Q: The target is a PTS EIIA type-1 domain-containing protein from Erysipelotrichaceae.

Target sequence: MNDNRNASANKAENRKQEGRKKEKRVVDKRLYAPVSGDIIPLSSVADPVFAQKMMGDGIAFLPEGDMVVSPCYGSVAMIARAKNAVGIENDYGDQILVHIGLDTIDYNGKGIELLCSEGQRVKPGVPLVKLDRRFFDSVKADLTIPMTITNLDFGVYQPLEGDRAQAGKTPVLERR

Starting minibinder: RRRRRRRFVKMLIRELRRLQRDADDDDDEEDEEELEEDERVIRRNAGAGPWELFELLHDLIIEFRERRRRRRRRRRRRR

Computed backbone of the complex, before any changes:
């Protein structure tokens, strides 16, 4: 459809649109699912540290795949020594904890392949860890994955509708 | 917030004891002394945020288990 009779004007117009898009971009208010699977309330998690919101407000997931991905734009701020938790500081300065399973410190990193580094810039869907589900099945691990905001009062993030999630794609929480 | 933090620290100490307790029947005095010291470290750091206390708890558990593993390996070699 486009002919090439005005390539110079097309370049200028594309530059102008890119500049305006960049200036209007705001920090994404949403947190996206870190795994594919079922979305469950935090109160349903079998560990009272999470269920009683001691690590902050949030939701949890029953994973159906083996990939755990970043829920947001931000930077990897913390990786637990046992690889069983990753903390992301998003562009609001909120501290988002993604905890891989319950009591998974017992395995000291076994069954978890680290795919990110501290300081790494991330966006929704960037891989954080890969799970060896055969290993966790063999030890009968609880792979529930809480996602909490550890440095904010309750209610700043509100759950969005839905009971199913696709890793890195489904928005699940929205700020204010 | 002070009430929530005190409950959090109490629950972390319970998790420390639960996760450091192995299914072994040889809980010697050295293990108990180290566990008590780890509990004191957590209490001294009770003013830290949840993120920092979580990291501390995990570090303490890993180091306790490694020291215990080394002691048990040494005992088996001594005959």
């Amino acid at each position: 459809m486009n002919d090439n009779r005005n390539a110079s004007a097309n370049k200028a117009e594309n530059r102008k649109q890119e500049g305006r898009k960049k200036e209007k971009r705001v920090v994404d208010k949403r947190l996206y699912a870190p795994v594919s699977g079922d979305i469950i309330p935090l109160s349903s998690v079998a560990d009272p540290v999470f269920a009683q919101k001691m690590m902050g407000d949030g939701i949890a997931f029953l994973p159906e795949g083996d990939m755990v991905v970043s829920p947001c734009y931000g930077s990897v701020a913390m990786i637990a020594r046992a690889k069983n938790a990753v903390g992301i500081e998003n562009d609001y300065g909120d501290q988002i904890l993604v905890h891989i399973g319950l009591d998974t410190i017992d395995y000291n990193g076994k069954g978890i392949e680290l795919l990110c580094s501290e300081g790494q810039r991330v966006k929704p869907g960037v891989p954080l860890v890969k799970l060896d589900r055969r290993f966790f099945d063999s030890v009968k691990a609880d792979l529930t994955i809480p996602m909490t905001i550890t440095n904010l009062d309750f209610g700043v993030y509100q759950p969005l509708e839905g009971d199913r999630a696709q890793a890195g794609k489904t928005p699940v929480l929205e700020r204010r | 917030r002070r009430r929530r933090r005190r409950r959090f620290v109490k629950m972390l100490i319970r998790e420390l004891r639960r996760l450091q307790r192995d299914a072994d029947d040889d809980d010697d005095e050295e293990d108990e002394e180290e566990l008590e010291e780890d509990e004191r470290v957590i209490r001294r750091n009770a003013g830290a945020g949840p993120w920092e206390l979580f990291e501390l708890l995990h570090d303490l558990i890993i180091e306790f288990r490694e020291r215990r593993r080394r002691r048990r390996r040494r005992r088996r070699r001594r005959r």

A: All structures and binding changes discussed here are computed predictions, not laboratory measurements.

Q: What does the binder mutation W51I do in the first round?

A: Predicted binding is essentially unchanged. In the binder's third helix, tryptophan lies against the target's A77, M78, G87, I88 and Q95. Isoleucine keeps M78 and Q95 and reaches T150, so a smaller hydrophobic side chain seems sufficient. The starting design remains the baseline.

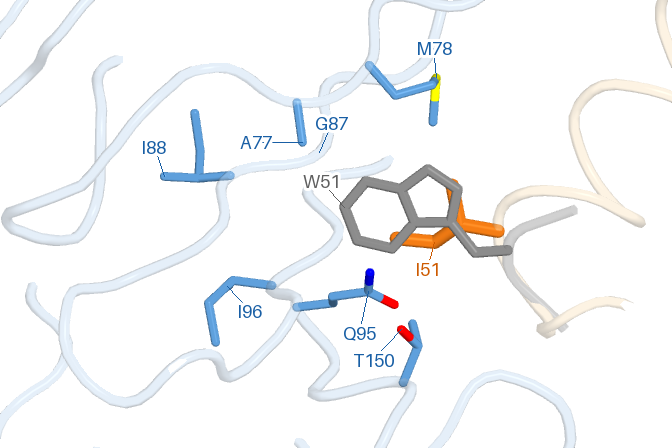
W51I, with the old side chain in gray, the new in orange, and target residues including M78, Q95 and T150 in blue. Each close-up shows one of several predicted models, with close polar atoms joined by dashes; the text goes by what most predictions agree on, which may be fewer bonds.

Q: And F54I, a turn along that helix?

A: It is predicted to be harmful. Phenylalanine nestles among the target's M55, M78, A85 and H99, whereas with isoleucine the binder cannot be placed reliably. The shorter, branched side chain probably fills that space poorly.

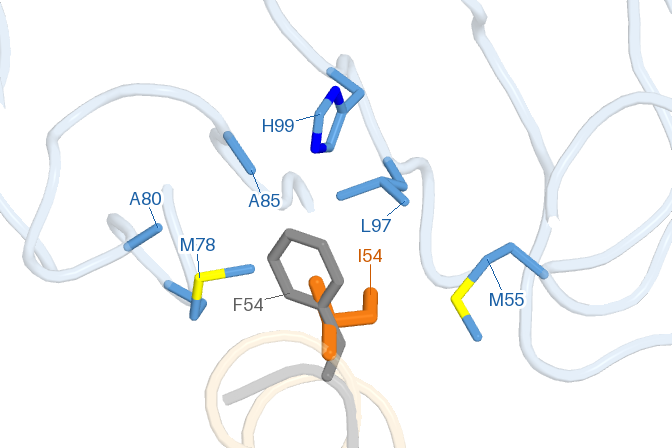
F54I near the target's M55, M78, A85 and H99.

Q: What about D38A, in the second helix?

A: Predicted binding is improved, and D38A enters the baseline. Neither residue touches the target consistently, and binder R4 loses contact with the target's F154, so the contacts don't explain the gain. Alanine may stabilize this very acidic helix.

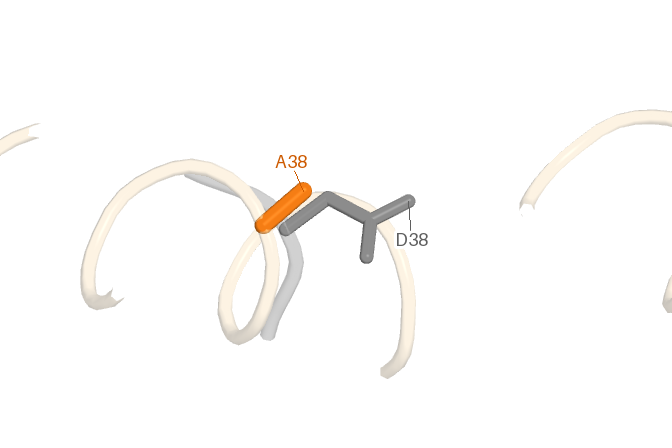
D38A, with no target residue close enough to draw.

Q: How does W51T fare?

A: Predicted binding is sharply reduced. Tryptophan covers the same target patch as before, now including I96 and T150, but the threonine variant has no dependable placement. Since isoleucine was tolerated, threonine is probably too small or polar for this surface.

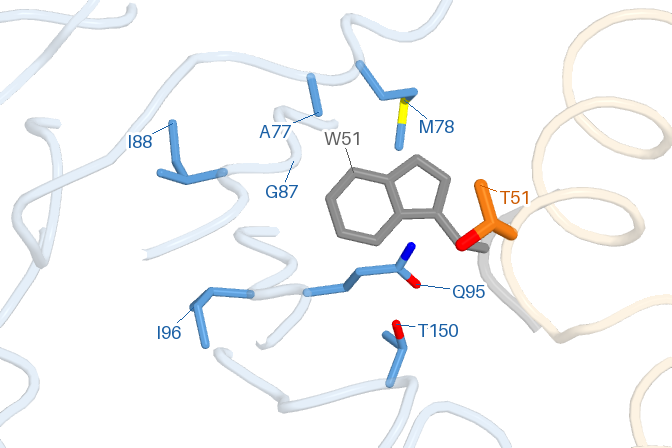
W51T laid onto the earlier pose, near the target's M78, Q95 and T150.

Q: And E63H, in the third helix?

A: This is predicted to be very harmful. Glutamate forms a salt bridge with the target's R81, and with histidine the binder's position becomes uncertain. Losing the negative charge is a likely cause.

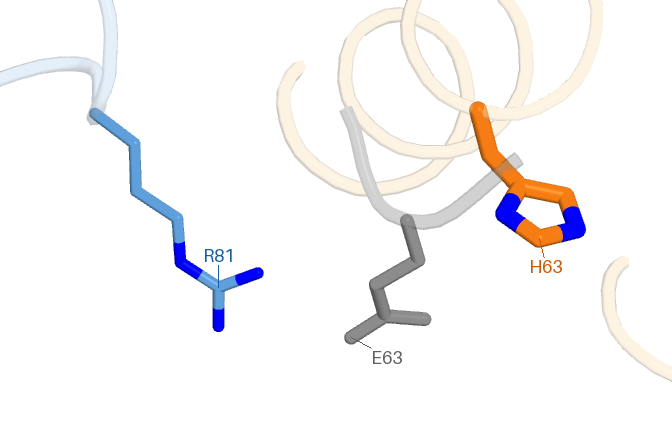
E63H beside the target's R81.

Q: What happens with R7L/E63M?

A: Predicted binding is reduced. In the first helix, arginine only grazes the target's M54, and leucine makes no lasting contact. Methionine gives up the salt bridge to the target's R81. That loss could explain the result, though the mutations' effects can't be separated.

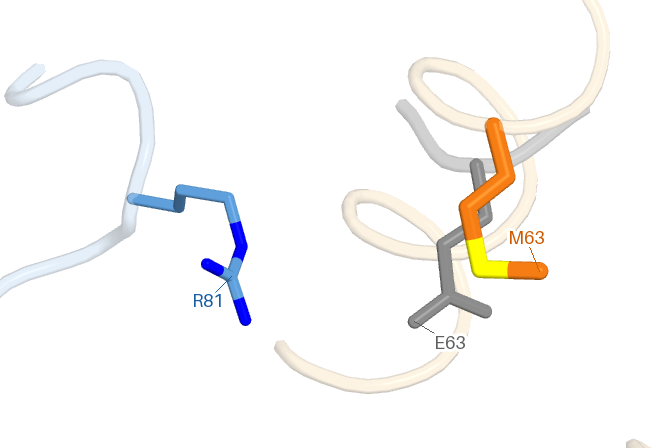
E63M beside the target's R81.

Q: What about H58Q/E63D?

A: The pair is predicted to be helpful and joins the baseline. In the third helix, glutamine keeps histidine's contact with the target's I105 and adds a hydrogen bond to its N84. Aspartate, shorter but still acidic, preserves the bridge to the target's R81. Either mutation could account for the gain.

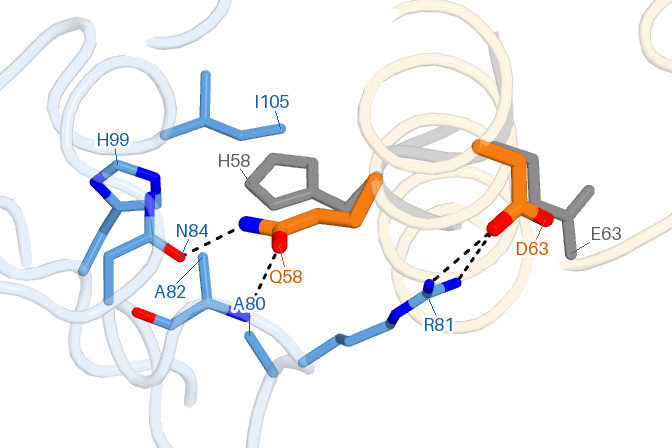
H58Q/E63D near the target's R81, N84 and I105.

Q: How does R1K/E15Y turn out?

A: Predicted binding is greatly reduced. Neither residue at the binder's tip holds a steady contact. Binder E15, in the first helix, touches the target's V49 and sits near its similarly charged D47 and D103. Tyrosine instead rests on the target's P48, V49 and M54, and the binder shifts.

Binder R4 gains a salt bridge to the target's D153, but binder R18 loses its bridge to D103, and binder M11 leaves P48 and V49. Tyrosine's bulk may displace the helix, although it isn't tested alone.

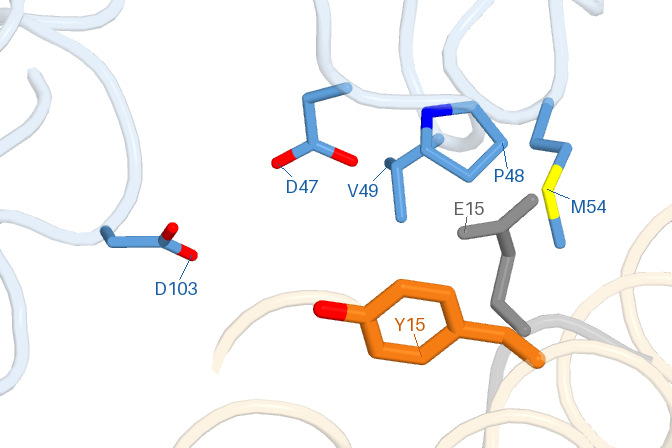
E15Y near the target's D47, P48, V49, M54 and D103, with the old binder laid onto the new pose.

Q: What does E55F do?

A: It improves predicted binding, so the baseline now carries D38A/E55F/H58Q/E63D. Glutamate in the third helix touches only the target's M78, while phenylalanine spreads across M78, I79, A80, A85 and L97. An aromatic ring probably suits this nonpolar patch better than a charge. Binder W51 also gains a hydrogen bond to the target's Q95, though binder Q58 loses its bond to N84.

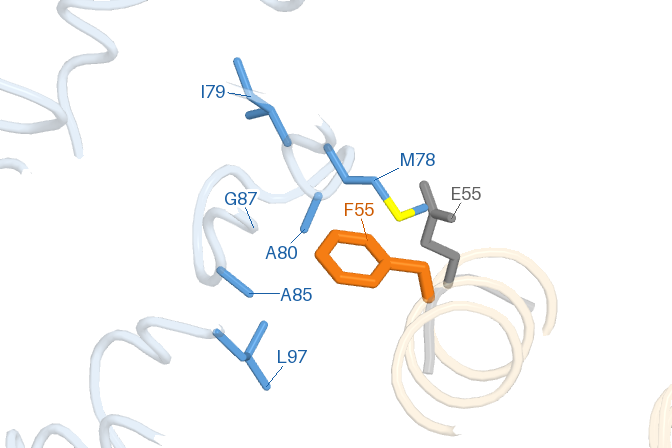
E55F among the target's M78, I79, A80, A85 and L97.

Q: And P50W/E52L, at the start of that helix?

A: Together they are predicted to be very harmful. Proline sits against the target's M55 and T150, whereas tryptophan merely brushes those and M54. Leucine trades glutamate's faint contact with the target's Q95 for packing against M78. Tryptophan may be too large here, but either mutation could be responsible.

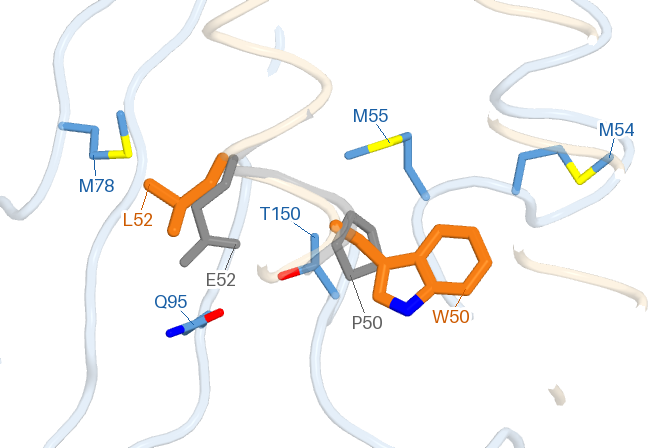
P50W/E52L near the target's M54, M55, M78, Q95 and T150.

Q: What comes of W51I/I62L?

A: Predicted binding is about the same, so the baseline stays. I51 lacks tryptophan's hydrogen bond to the target's Q95 and covers less surface, but touches M78, Q95, L97 and T150. Farther along the helix, L62 keeps isoleucine's contacts with the target's R81 and I105 and adds N108. Both replacements stay hydrophobic, which may be enough.

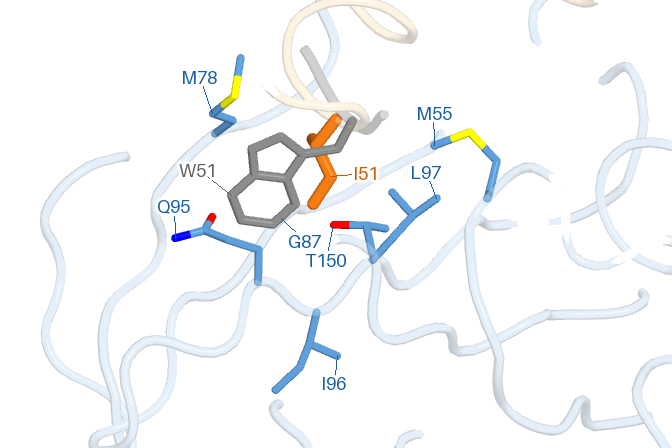
W51I near the target's M78, Q95, L97 and T150.

Q: What about E34D/P50L?

A: The pair is predicted to be harmless, with no gain to carry forward. Position 34, in the second helix, has no steady target contact either way. Leucine meets the target's M55 and T150 as proline does, suggesting that a moderately sized nonpolar side chain serves here.

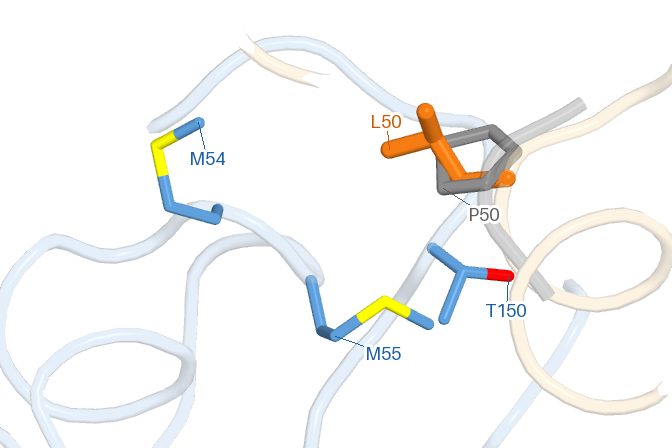
P50L near the target's M54, M55 and T150.

Q: And W51I alone, on the current baseline?

A: Predicted binding is again about unchanged, and W51 stays. Isoleucine gives up the target's A77, G87, I88 and I96 and the Q95 hydrogen bond, but picks up L97. Binder Q58 regains its bond to the target's N84, while binder D59 loses a salt bridge to R81. These changes may roughly offset each other.

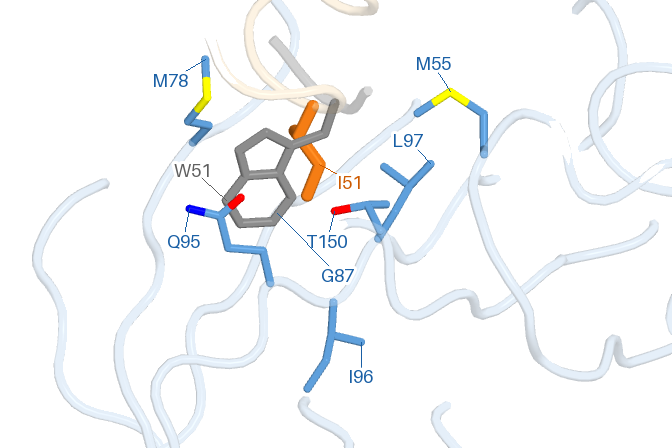
W51I beside the target's M78, G87, Q95, I96 and L97.

Q: How does R68I do, later in the third helix?

A: It reduces predicted binding. Neither side chain contacts the target consistently, so the contacts offer no explanation. Isoleucine may be less suited than arginine to an exposed helical position.

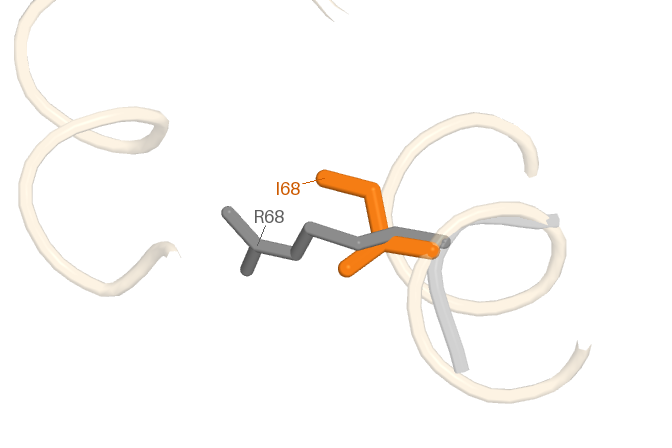
R68I, with no target residue near enough to show.

Q: What does I62L do by itself?

A: It is predicted to be harmless but no better, so I62 stays. Both residues lean on the target's R81 and I105, which seem to accept either hydrophobic shape.

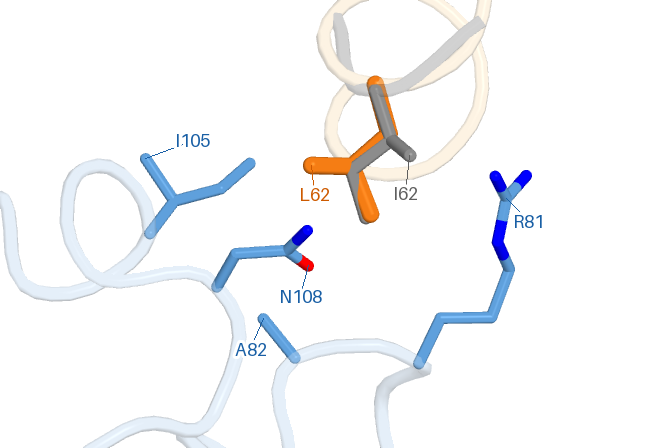
I62L near the target's R81 and I105.

Q: And M11F/D63Q?

A: Predicted binding is reduced. In the first helix, phenylalanine touches the target's P48, V49 and M54, just as methionine does. Glutamine loses aspartate's salt bridge and only skims the target's R81. The lost charge fits the earlier results at position 63, though M11F may contribute.

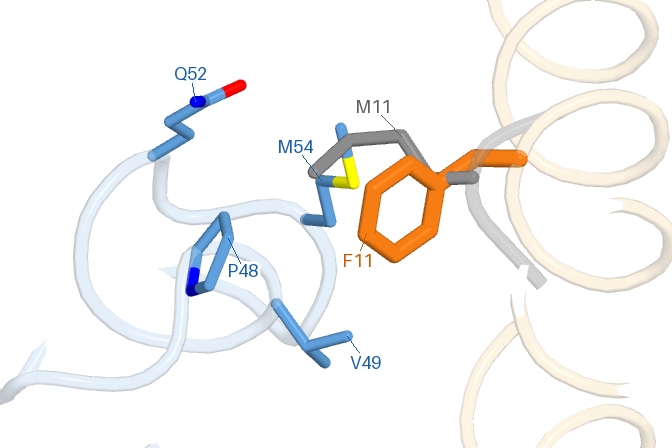
M11F near the target's P48, V49 and M54.

Q: Which design comes out best overall?

A: The baseline carrying D38A/E55F/H58Q/E63D, whose predicted binding is greatly improved over the start, with a confidently modelled interface.

Its sequence: RRRRRRRFVKMLIRELRRLQRDADDDDDEEDEEELEEAERVIRRNAGAGPWELFFLLQDLIIDFRERRRRRRRRRRRRR

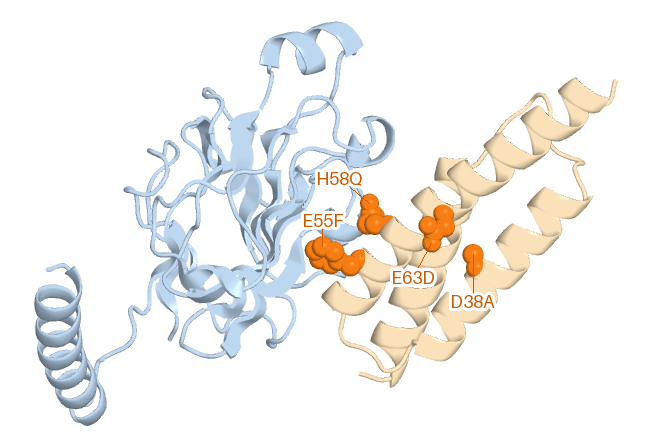
The final complex, with the target pale blue, the binder pale orange and side chains that differ from the start as orange spheres.

Q: What does this target want from a binder?

A: The predictions favor a hydrophobic face on the binder's third helix. Phenylalanine suits position 54, against the target's M55 and H99, and position 55, over its M78, I79, A80, A85 and L97. Position 51 takes tryptophan or isoleucine, position 50 proline or leucine, and position 62 isoleucine or leucine.

They also favor an acid at binder position 63, facing the target's R81, with Q58 against its I105. Alanine is preferred to aspartate at binder position 38, away from the interface. The best model additionally has binder F8 and M11 on the target's M54, and salt bridges from binder R18 and R65 to the target's D103 and D106, though none of these positions is mutated alone.

The predictions argue against threonine at binder position 51, isoleucine at 54 or 68, and losing the negative charge at 63. Bulky aromatics at 11, 15 and 50 also call for caution, although each appears only alongside another mutation.